Our target is uL18 from Dehalococcoides mccartyi, a protein of the large ribosomal subunit. The site is a patch of beta strands and neighbouring loops, where aromatic and aliphatic side chains lie close to positively charged ones.

Here is the target sequence: MAKVNAREARIVRHERLRKKVSGTEARPRLCVFRSIENIYTQVINDNCGSTLVQASTKDAELKAELDGKTKTEQAVVIGNLIAKRSLEAGISEVVFDRGGYKYHGRVKALAEAARSGGLKF

Our binder is a nanobody of 119 residues, and it starts as: EVQLVESGGGLVQPGGSLTLSCAASGFTISGYEMAWYRQAPGKKRELVAGITTYGSALYMDSVKGRFTISRDNAKNSVYLQMNSLRAEDTAVYYCATLRERGGEEYPVWGQGTLVTVSS

Computed backbone of the complex, before any changes:
């Protein structure tokens, strides 16, 4: 029988290693963060620390498009937008950083929209 | 009882530094994104910084390069190192997380700690 704290042991090992998905110029990192009111995405070149592309529900140009949508529906909008902006910047392939969360809810909705919009990951 | 308790606020001069702490009880932070928010007088509460379970941090533009969020899961705590403080950073600072119950997200907030940046 696995120890009672097998989940905790996995978490502790991960923390000890301080593992970080890393993006390069050729395959930048797509980072997602959920806040209480918003969802944020950044496409980052970790070699130089530059944010190459970003999109969030706080973008002023999206106000009308987001109005009346659920948080999950808004995540789809942001996924489509980050894909569009990435492709316009010449970025077609990314490393997805889901921040250790399960692939569901807003994170899943955003990622699937970004993939449907043309990003490879 | 699930609880977040902030500490470390106080009065500081412009250009100074403070470290805020957030101690969690009633749950372990290991599986949760953690965030700092702030609310200045007469303004909406706004996200300042967030940190994923794996330690990846996100910062709002207004604090990027000056603030550092970190977590110590062994101490069940989250920190906000604030450097190069400005009058505009004056606010009540809140620690927060999103928890889930039955597939629904809901926030857990701390009580807040006041930071005043003034000569």
């Amino acid at each position: 029988m696995a120890k009672v704290n097998a989940r905790e042991a996995r978490i502790v090992r991960h923390e000890r290693l301080r593992k970080k998905v890393s993006g390069t110029e050729a395959r930048p990192r797509l980072c997602v963060f959920r806040s209480i009111e918003n969802i944020y995405t950044q496409v980052i070149n970790d070699n130089c620390g530059s944010t190459l592309v970003q999109a969030s529900t706080k973008d002023a140009e999206l106000k009308a498009e987001l109005d009346g949508k659920t948080k999950t529906e808004q995540a789809v909008v942001i996924g489509n937008l980050i894909a569009k902006r990435s492709l316009e910047a010449g970025i077609s392939e990314v490393v997805f950083d889901r921040g250790g969360y399960k692939y569901h809810g807003r994170v899943k909705a955003l990622a699937e929209a970004a993939r449907s919009g043309g990003l490879k990951f | 009882e699930v609880q977040l308790v902030e500490s470390g606020g106080g009065l500081v001069q412009p250009g100074g530094s403070l470290t805020l702490s957030c101690a969690a009880s009633g749950f372990t932070i290991s599986g949760y994104e953690m965030a700092w928010y702030r609310q200045a007088p007469g303004k909406k509460r706004e996200l300042v910084a967030g940190i994923t379970t794996y330690g990846s941090a996100l910062y709002m533009d207004s604090v990027k390069g000056r603030f550092t969020i970190s977590r110590d899961n062994a101490k069940n705590s989250v920190y906000l190192q604030m450097n190069s403080l400005r009058a505009e950073d004056t606010a009540v600072y809140y620690c927060a997380t999103l928890r889930e119950r039955g597939g629904e997200e809901y926030p857990v907030w701390g009580q807040g700690t006041l930071v005043t940046v003034s000569s």

Numbering runs sequentially along each chain and follows no antibody scheme. The structures and binding outcomes we discuss are all computational estimates, and none has been measured.

In the starting model, binder Leu47 and Leu58 rest against target Phe33 and Tyr40, while binder Tyr37, Leu98, Pro107 and Trp109 gather around target Ile36. Three binder glutamates, at 33, 100 and 105, form salt bridges with target Arg34. Each trial alters the best binder so far, which we call the current lead.

We begin with Leu58Asp in CDR2, which is predicted to render the binder far less potent than the starting design. The leucine lies against target Phe33 and Tyr40, whereas with aspartate there is no reliable model of the complex. A short, charged side chain is probably a poor partner for two aromatic rings, so we keep the leucine.

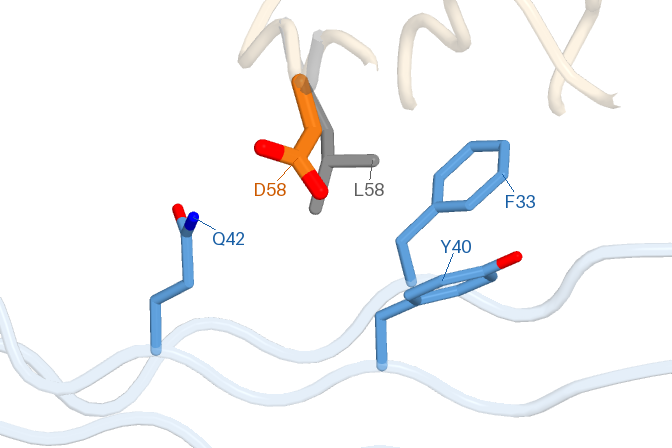
Leu58Asp is laid onto the earlier pose near target Phe33, Tyr40 and Gln42, with the old side chain gray, the new one orange and target residues blue. The close-ups each come from a single predicted structure, whose polar contacts are dashed; a bond that most other predictions lack is treated as absent in the text.

Relative to the current lead, Glu33Ile in CDR1 makes the nanobody a much poorer predicted binder. Besides pairing with target Arg34, the glutamate touches Phe33 and Tyr101 and hydrogen bonds to that tyrosine. The isoleucine variant cannot be placed with confidence. Its side chain can make neither polar interaction, which may explain the loss.

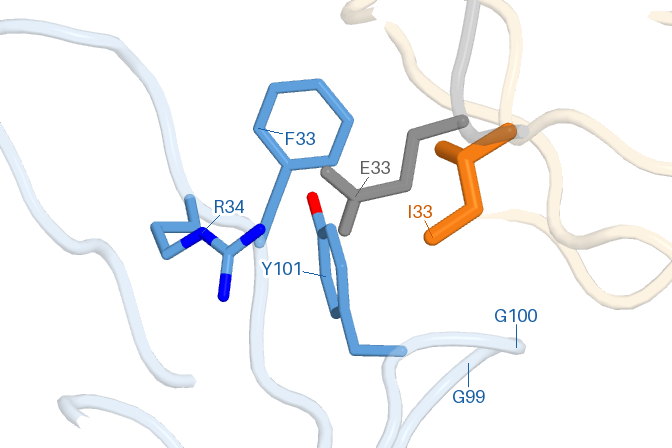
Glu33Ile is shown among target Phe33, Arg34 and Tyr101.

Next, Tyr54Ser in CDR2 with Pro107Glu in CDR3: essentially no change in predicted binding. Tyrosine touches target His14, Gly99 and Gly100; serine instead meets Lys20 and hydrogen bonds to Asp97. The new glutamate keeps proline's contact with target Ile36 and adds a hydrogen bond to its backbone. But the binder shifts, and its Glu33 loses the salt bridge to target Arg34. Gains and losses may cancel, and the current lead stands.

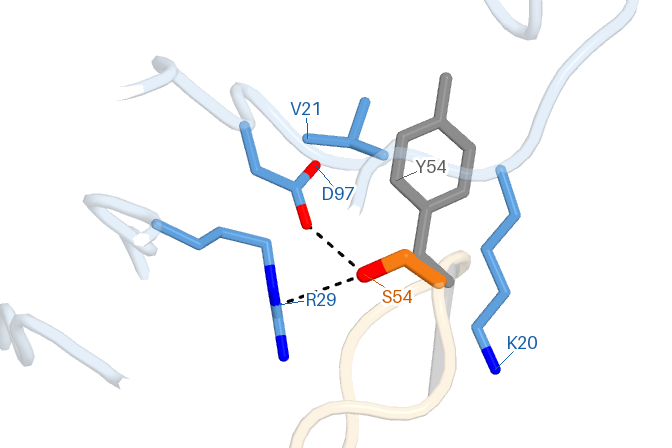
Tyr54Ser is shown near target Lys20, Arg29 and Asp97, with the old binder laid onto the new pose.

Tyr54Thr is expected to leave the binder about as potent as the current lead. Threonine trades the tyrosine's contacts for one with target Arg18, suggesting that the large ring is dispensable here. We do not carry the substitution forward.

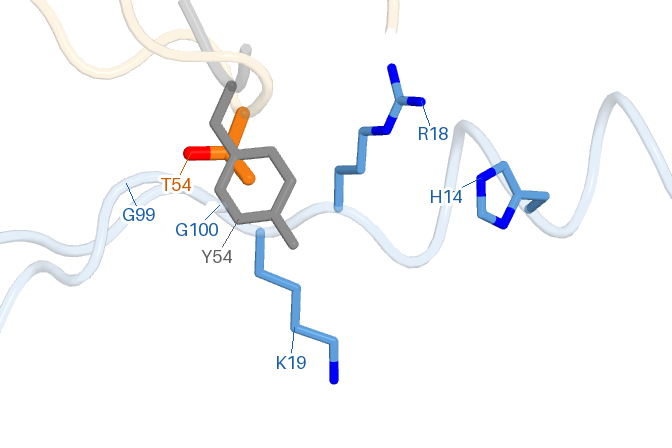
Tyr54Thr appears with target His14, Arg18, Gly99 and Gly100.

Glu33Gln together with Tyr54Ser makes the nanobody a better predicted binder than the current lead. Glutamine gives up the salt bridge, but retains the contacts with target Phe33 and Tyr101, including the hydrogen bond to the tyrosine. It also lies against target Arg34 and hydrogen bonds to its backbone; an amide can donate a hydrogen bond, which a carboxylate cannot. Serine again replaces the ring's contacts with a bond to target Asp97. Neither substitution is tested alone, so the credit goes to the pair, and both enter the current lead.

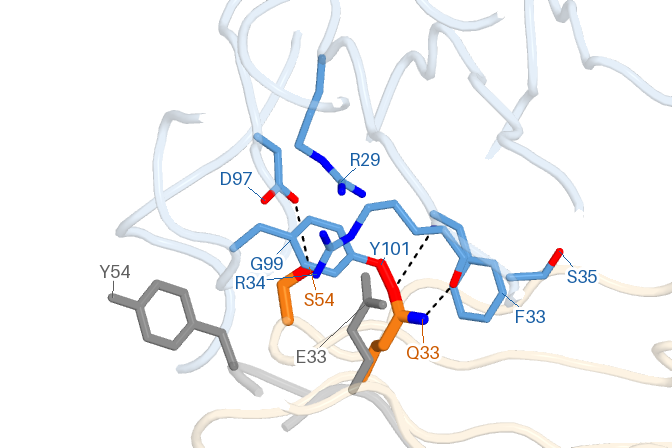
Glu33Gln and Tyr54Ser are shown with target Phe33, Arg34, Asp97 and Tyr101.

Now Gln33Trp with Gly50Ile in CDR2: a far worse binder, by prediction. In the current lead, glutamine bonds to target Arg34 and Tyr101, and glycine just grazes target Phe33. The variant yields no trustworthy arrangement of the two proteins. Two bulky replacements near the same ring may crowd the interface, though we cannot separate their effects.

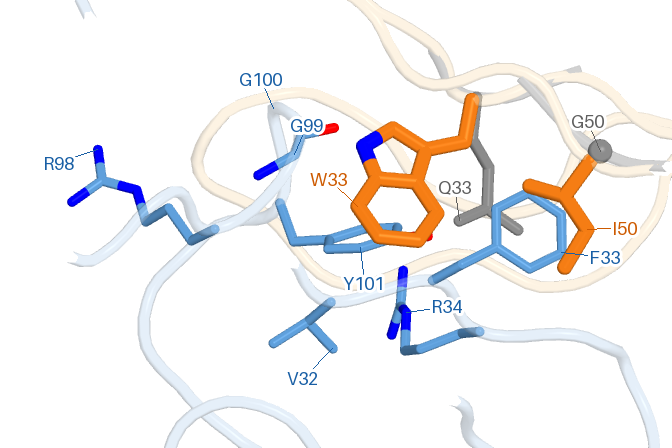
Gln33Trp and Gly50Ile are laid onto the earlier pose beside target Phe33, Arg34 and Tyr101.

Leu58Tyr is predicted to render the binder less potent than the current lead. Both side chains touch target Phe33, Tyr40 and Gln42, but in the variant, binder Met60 loses its contact with Tyr40. Perhaps the larger, rigid ring disturbs the packing next door. Leucine stays.

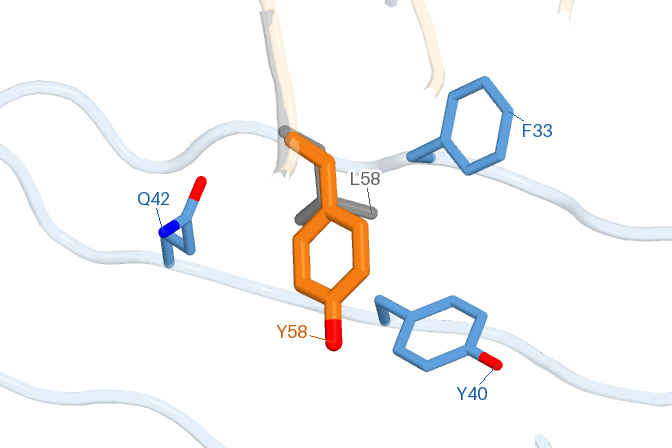
Leu58Tyr is shown against target Phe33, Tyr40 and Gln42, with the old binder laid onto the new pose.

Relative to the current lead, Ser56Ile in CDR2 makes the nanobody a better binder in the calculation. The serine, which at this stage hydrogen bonds to target Arg29, gives way to an isoleucine resting on Cys31. Binder Ala57 gains a backbone hydrogen bond to target Gln42, while binder Leu98 loses touch with target Ile36. Covering nonpolar surface on the strands seems to be worth more than the serine's bond, and Ile56 joins the current lead.

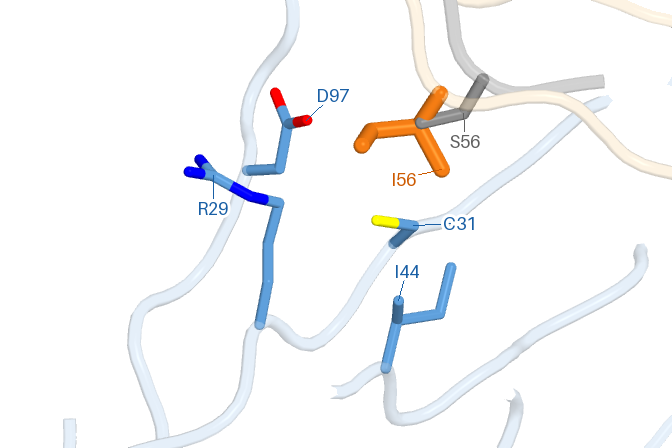
Ser56Ile appears among target Arg29, Cys31, Ile44 and Asp97.

Gly31Ser in CDR1: no real change in computed binding. Either residue only brushes target Gly100, so the added hydroxyl apparently has little to engage. We retain the glycine.

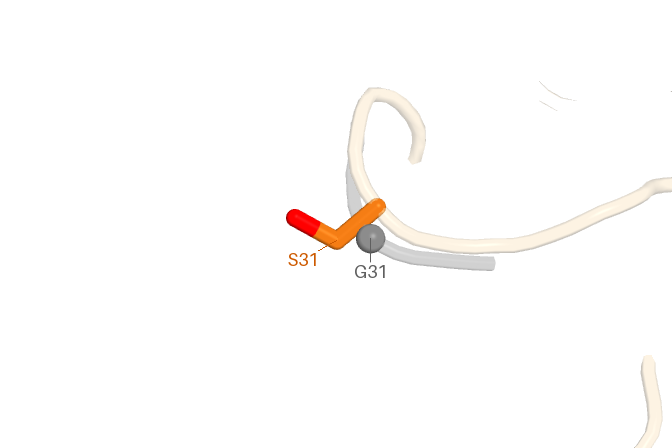
Gly31Ser is shown with no target residue close enough to be drawn.

Gln33Asn is expected to leave the binder less potent than the current lead. Here glutamine touches target Phe33 and bonds to the backbone of Arg34. Asparagine still touches Phe33, but bonds instead to Tyr101 and the backbone of Gly99. In CDR3, binder Glu100 loses a hydrogen bond to target His104, and binder Glu105 stops packing against target Arg34. With one methylene fewer, the amide may fall short of the Arg34 backbone, and we keep glutamine.

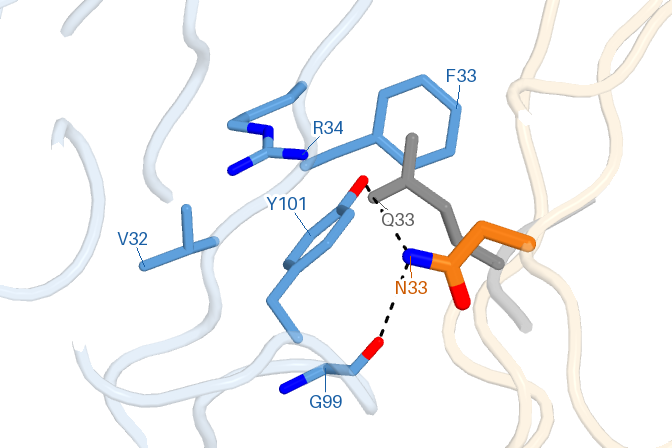
Gln33Asn is shown with target Phe33, Arg34, Gly99 and Tyr101.

Ile56Val with Pro107Ile makes the nanobody a roughly equivalent binder to the current lead, as modelled. Valine keeps the contact with target Cys31 and adds Ile44, and isoleucine takes over from proline against target Ile36. As the binder shifts, its Leu98 regains Ile36, its Trp109 loses that contact, and its Glu105 no longer packs against target Arg34. These nonpolar exchanges seem tolerated together, but we adopt neither.

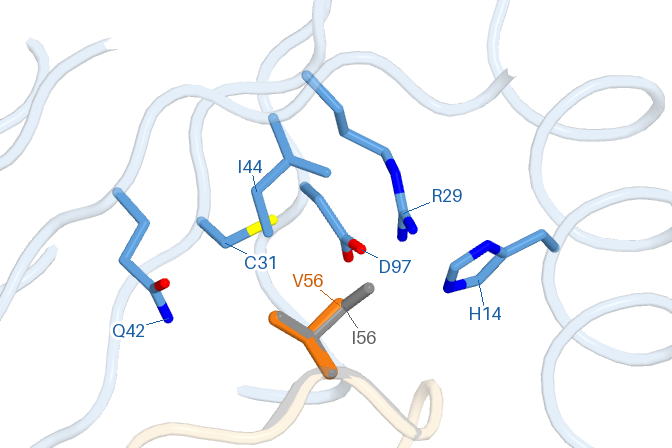
Ile56Val is shown near target Cys31, Gln42 and Ile44, with the old binder laid onto the new pose.

Leu98Phe in CDR3: a worse predicted binder. Leucine lies against target Arg34 and Ser35, whereas phenylalanine meets Ser35 and Ile36. Binder Tyr37 also picks up Ile36, but binder Glu105 loses its packing against target Arg34. More contact around the isoleucine apparently does not repay the losses around the arginine.

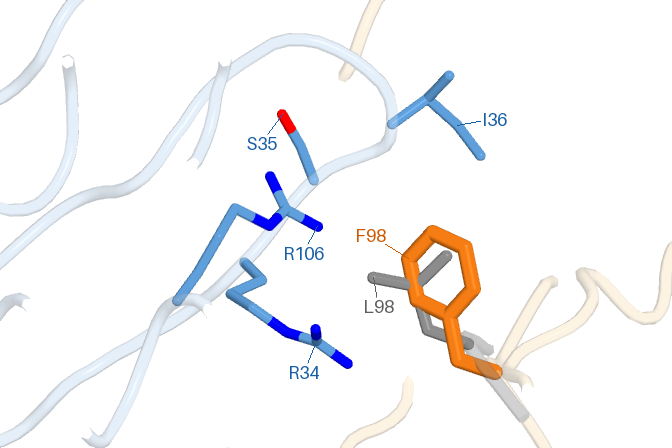
Leu98Phe appears beside target Arg34, Ser35 and Ile36.

Ser54Tyr and Ile56Ser, which restore two starting residues, are predicted to render the binder less potent than the current lead. Tyrosine replaces the hydrogen bond to target Asp97 with bonds to the backbones of Leu17 and Lys19, and touches Leu17, Val21 and Asp97. Serine at 56 leaves target Cys31 to bond with Arg29. Binder Tyr37 gains contact with target Ile36, but binder Ala57 loses its bond to target Gln42. The result fits the earlier benefit of Ile56, although this pair cannot tell us which substitution is responsible.

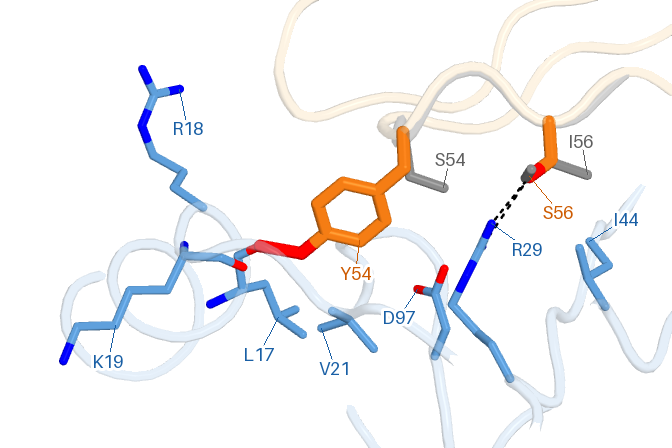
Ser54Tyr and Ile56Ser are shown near target Leu17, Lys19, Arg29 and Asp97, with the old binder laid onto the new pose.

Relative to the current lead, Leu98Tyr makes the nanobody a poorer predicted binder. The ring exchanges leucine's contacts with target Arg34 and Ser35 for Ile36. Binder Glu100 now touches target Lys102 but loses its bond to His104, and binder Glu105 loses both its packing against target Arg34 and its salt bridge to Arg106. Both rings tried here appear to unsettle the acidic part of CDR3, so leucine remains.

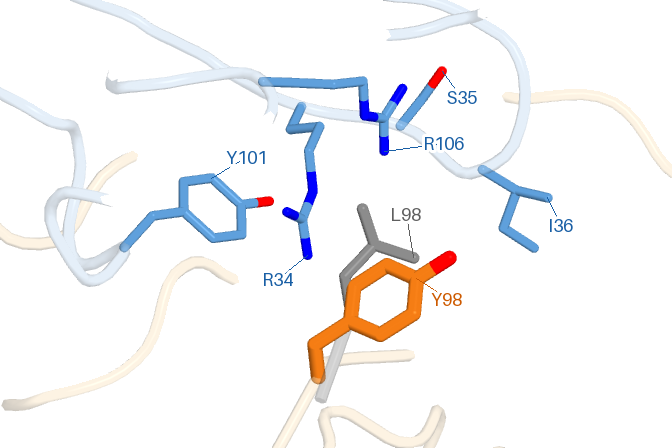
Leu98Tyr is shown with target Arg34, Ser35, Ile36 and Arg106.

Thr52Pro in CDR2: a better binder, by prediction. Threonine only skims target Val32 and Asp97, while proline settles against Cys31 and Phe33. Binder Tyr32 and the backbone of binder Gln33 now engage target Tyr101, and binder Tyr37 packs against target Ile36. In exchange, binder Ser54 and Ala57 lose their bonds to target Asp97 and Gln42, and binder Ile56 leaves target Cys31. Proline is compact and restricts the backbone, so it may both fill this spot and reshape the loop. It enters the current lead.

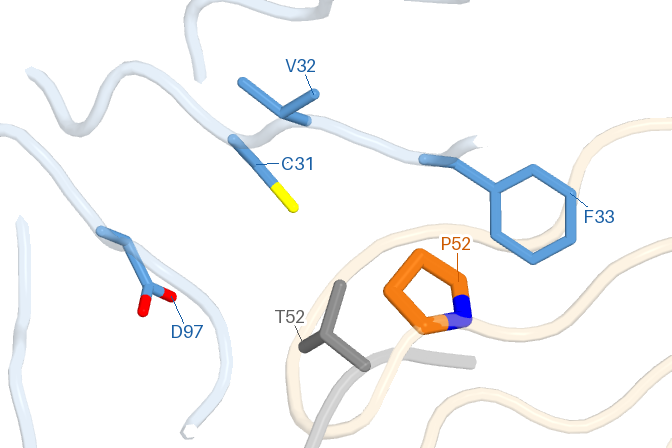
Thr52Pro appears among target Cys31, Val32, Phe33 and Asp97.

Pro52Trp is expected to render the binder far less potent than the current lead. Tryptophan still touches target Cys31 and Phe33, and adds Val32, bonding to its backbone. Binder Met60, Leu98 and Glu100 gain contacts too. However, binder Thr53 loses both its packing and its hydrogen bond with target Gly99, and binder Tyr37 its packing with target Ile36. The bulky ring may displace the loop, but the contacts alone do not explain so large a drop.

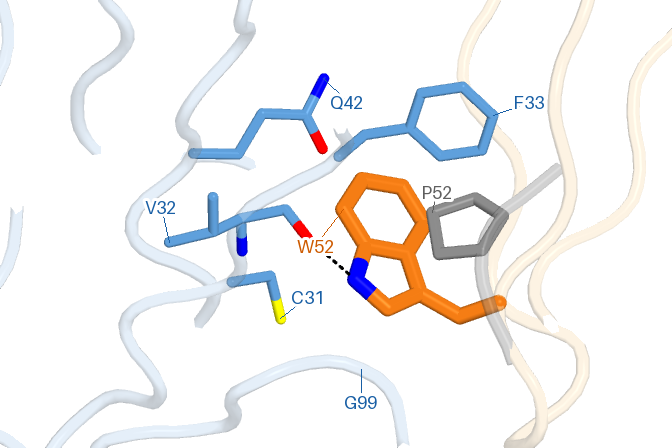
Pro52Trp is shown with target Cys31, Val32, Phe33 and Gly99.

Ile56Ser on its own makes the nanobody a much poorer predicted binder than the current lead. With proline at 52, the isoleucine lies against target Ile44, Ser50 and Thr51, and its backbone bonds to Gln42. Serine swaps all that for a bond to target Arg29. Binder Gln33, Ser54 and Met60 recover earlier contacts, but those with target Tyr101 and Ile36 that arrived with the proline disappear. The isoleucine therefore seems to help seat the wider interface, and we keep it.

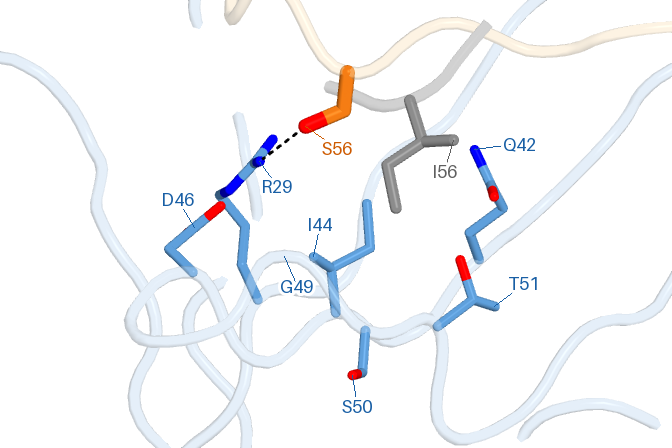
Ile56Ser appears near target Arg29, Gln42, Ile44, Ser50 and Thr51.

The best design overall carries Glu33Gln, Thr52Pro, Tyr54Ser and Ser56Ile. It is predicted to bind far better than the starting nanobody, and its interface is modelled with confidence.

Here is its sequence: EVQLVESGGGLVQPGGSLTLSCAASGFTISGYQMAWYRQAPGKKRELVAGIPTSGIALYMDSVKGRFTISRDNAKNSVYLQMNSLRAEDTAVYYCATLRERGGEEYPVWGQGTLVTVSS

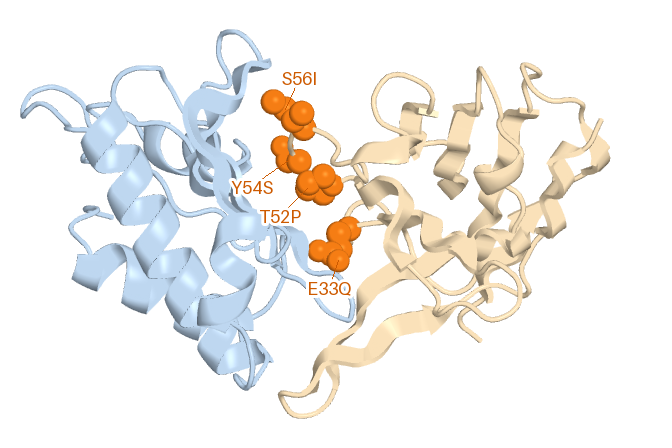
The whole final complex shows the target in pale blue, the binder in pale orange and the side chains that differ from the start as orange spheres.

So what does this target want from a binder? Over its strands, the predictions favor nonpolar side chains of modest size in CDR2: proline at 52 against target Cys31 and Phe33, a branched aliphatic residue at 56 near target Ile44, and leucine at 58 against target Phe33 and Tyr40. At binder position 33 they favor glutamine, long enough to bond to the backbone of target Arg34, introduced together with serine at the more tolerant position 54.

In CDR3, the favored design keeps Leu98, with Glu100 and Glu105 pairing with target Arg34, and Glu105 also with Arg106. Binder Tyr37, Pro107 and Trp109 surround target Ile36, though of these residues only Leu98 and Pro107 are varied in the trials. The predictions argue against aspartate or tyrosine at 58, serine at 56, a nonpolar or shortened side chain at 33, and aromatic rings at 52 or 98, even where a larger residue offers new contacts.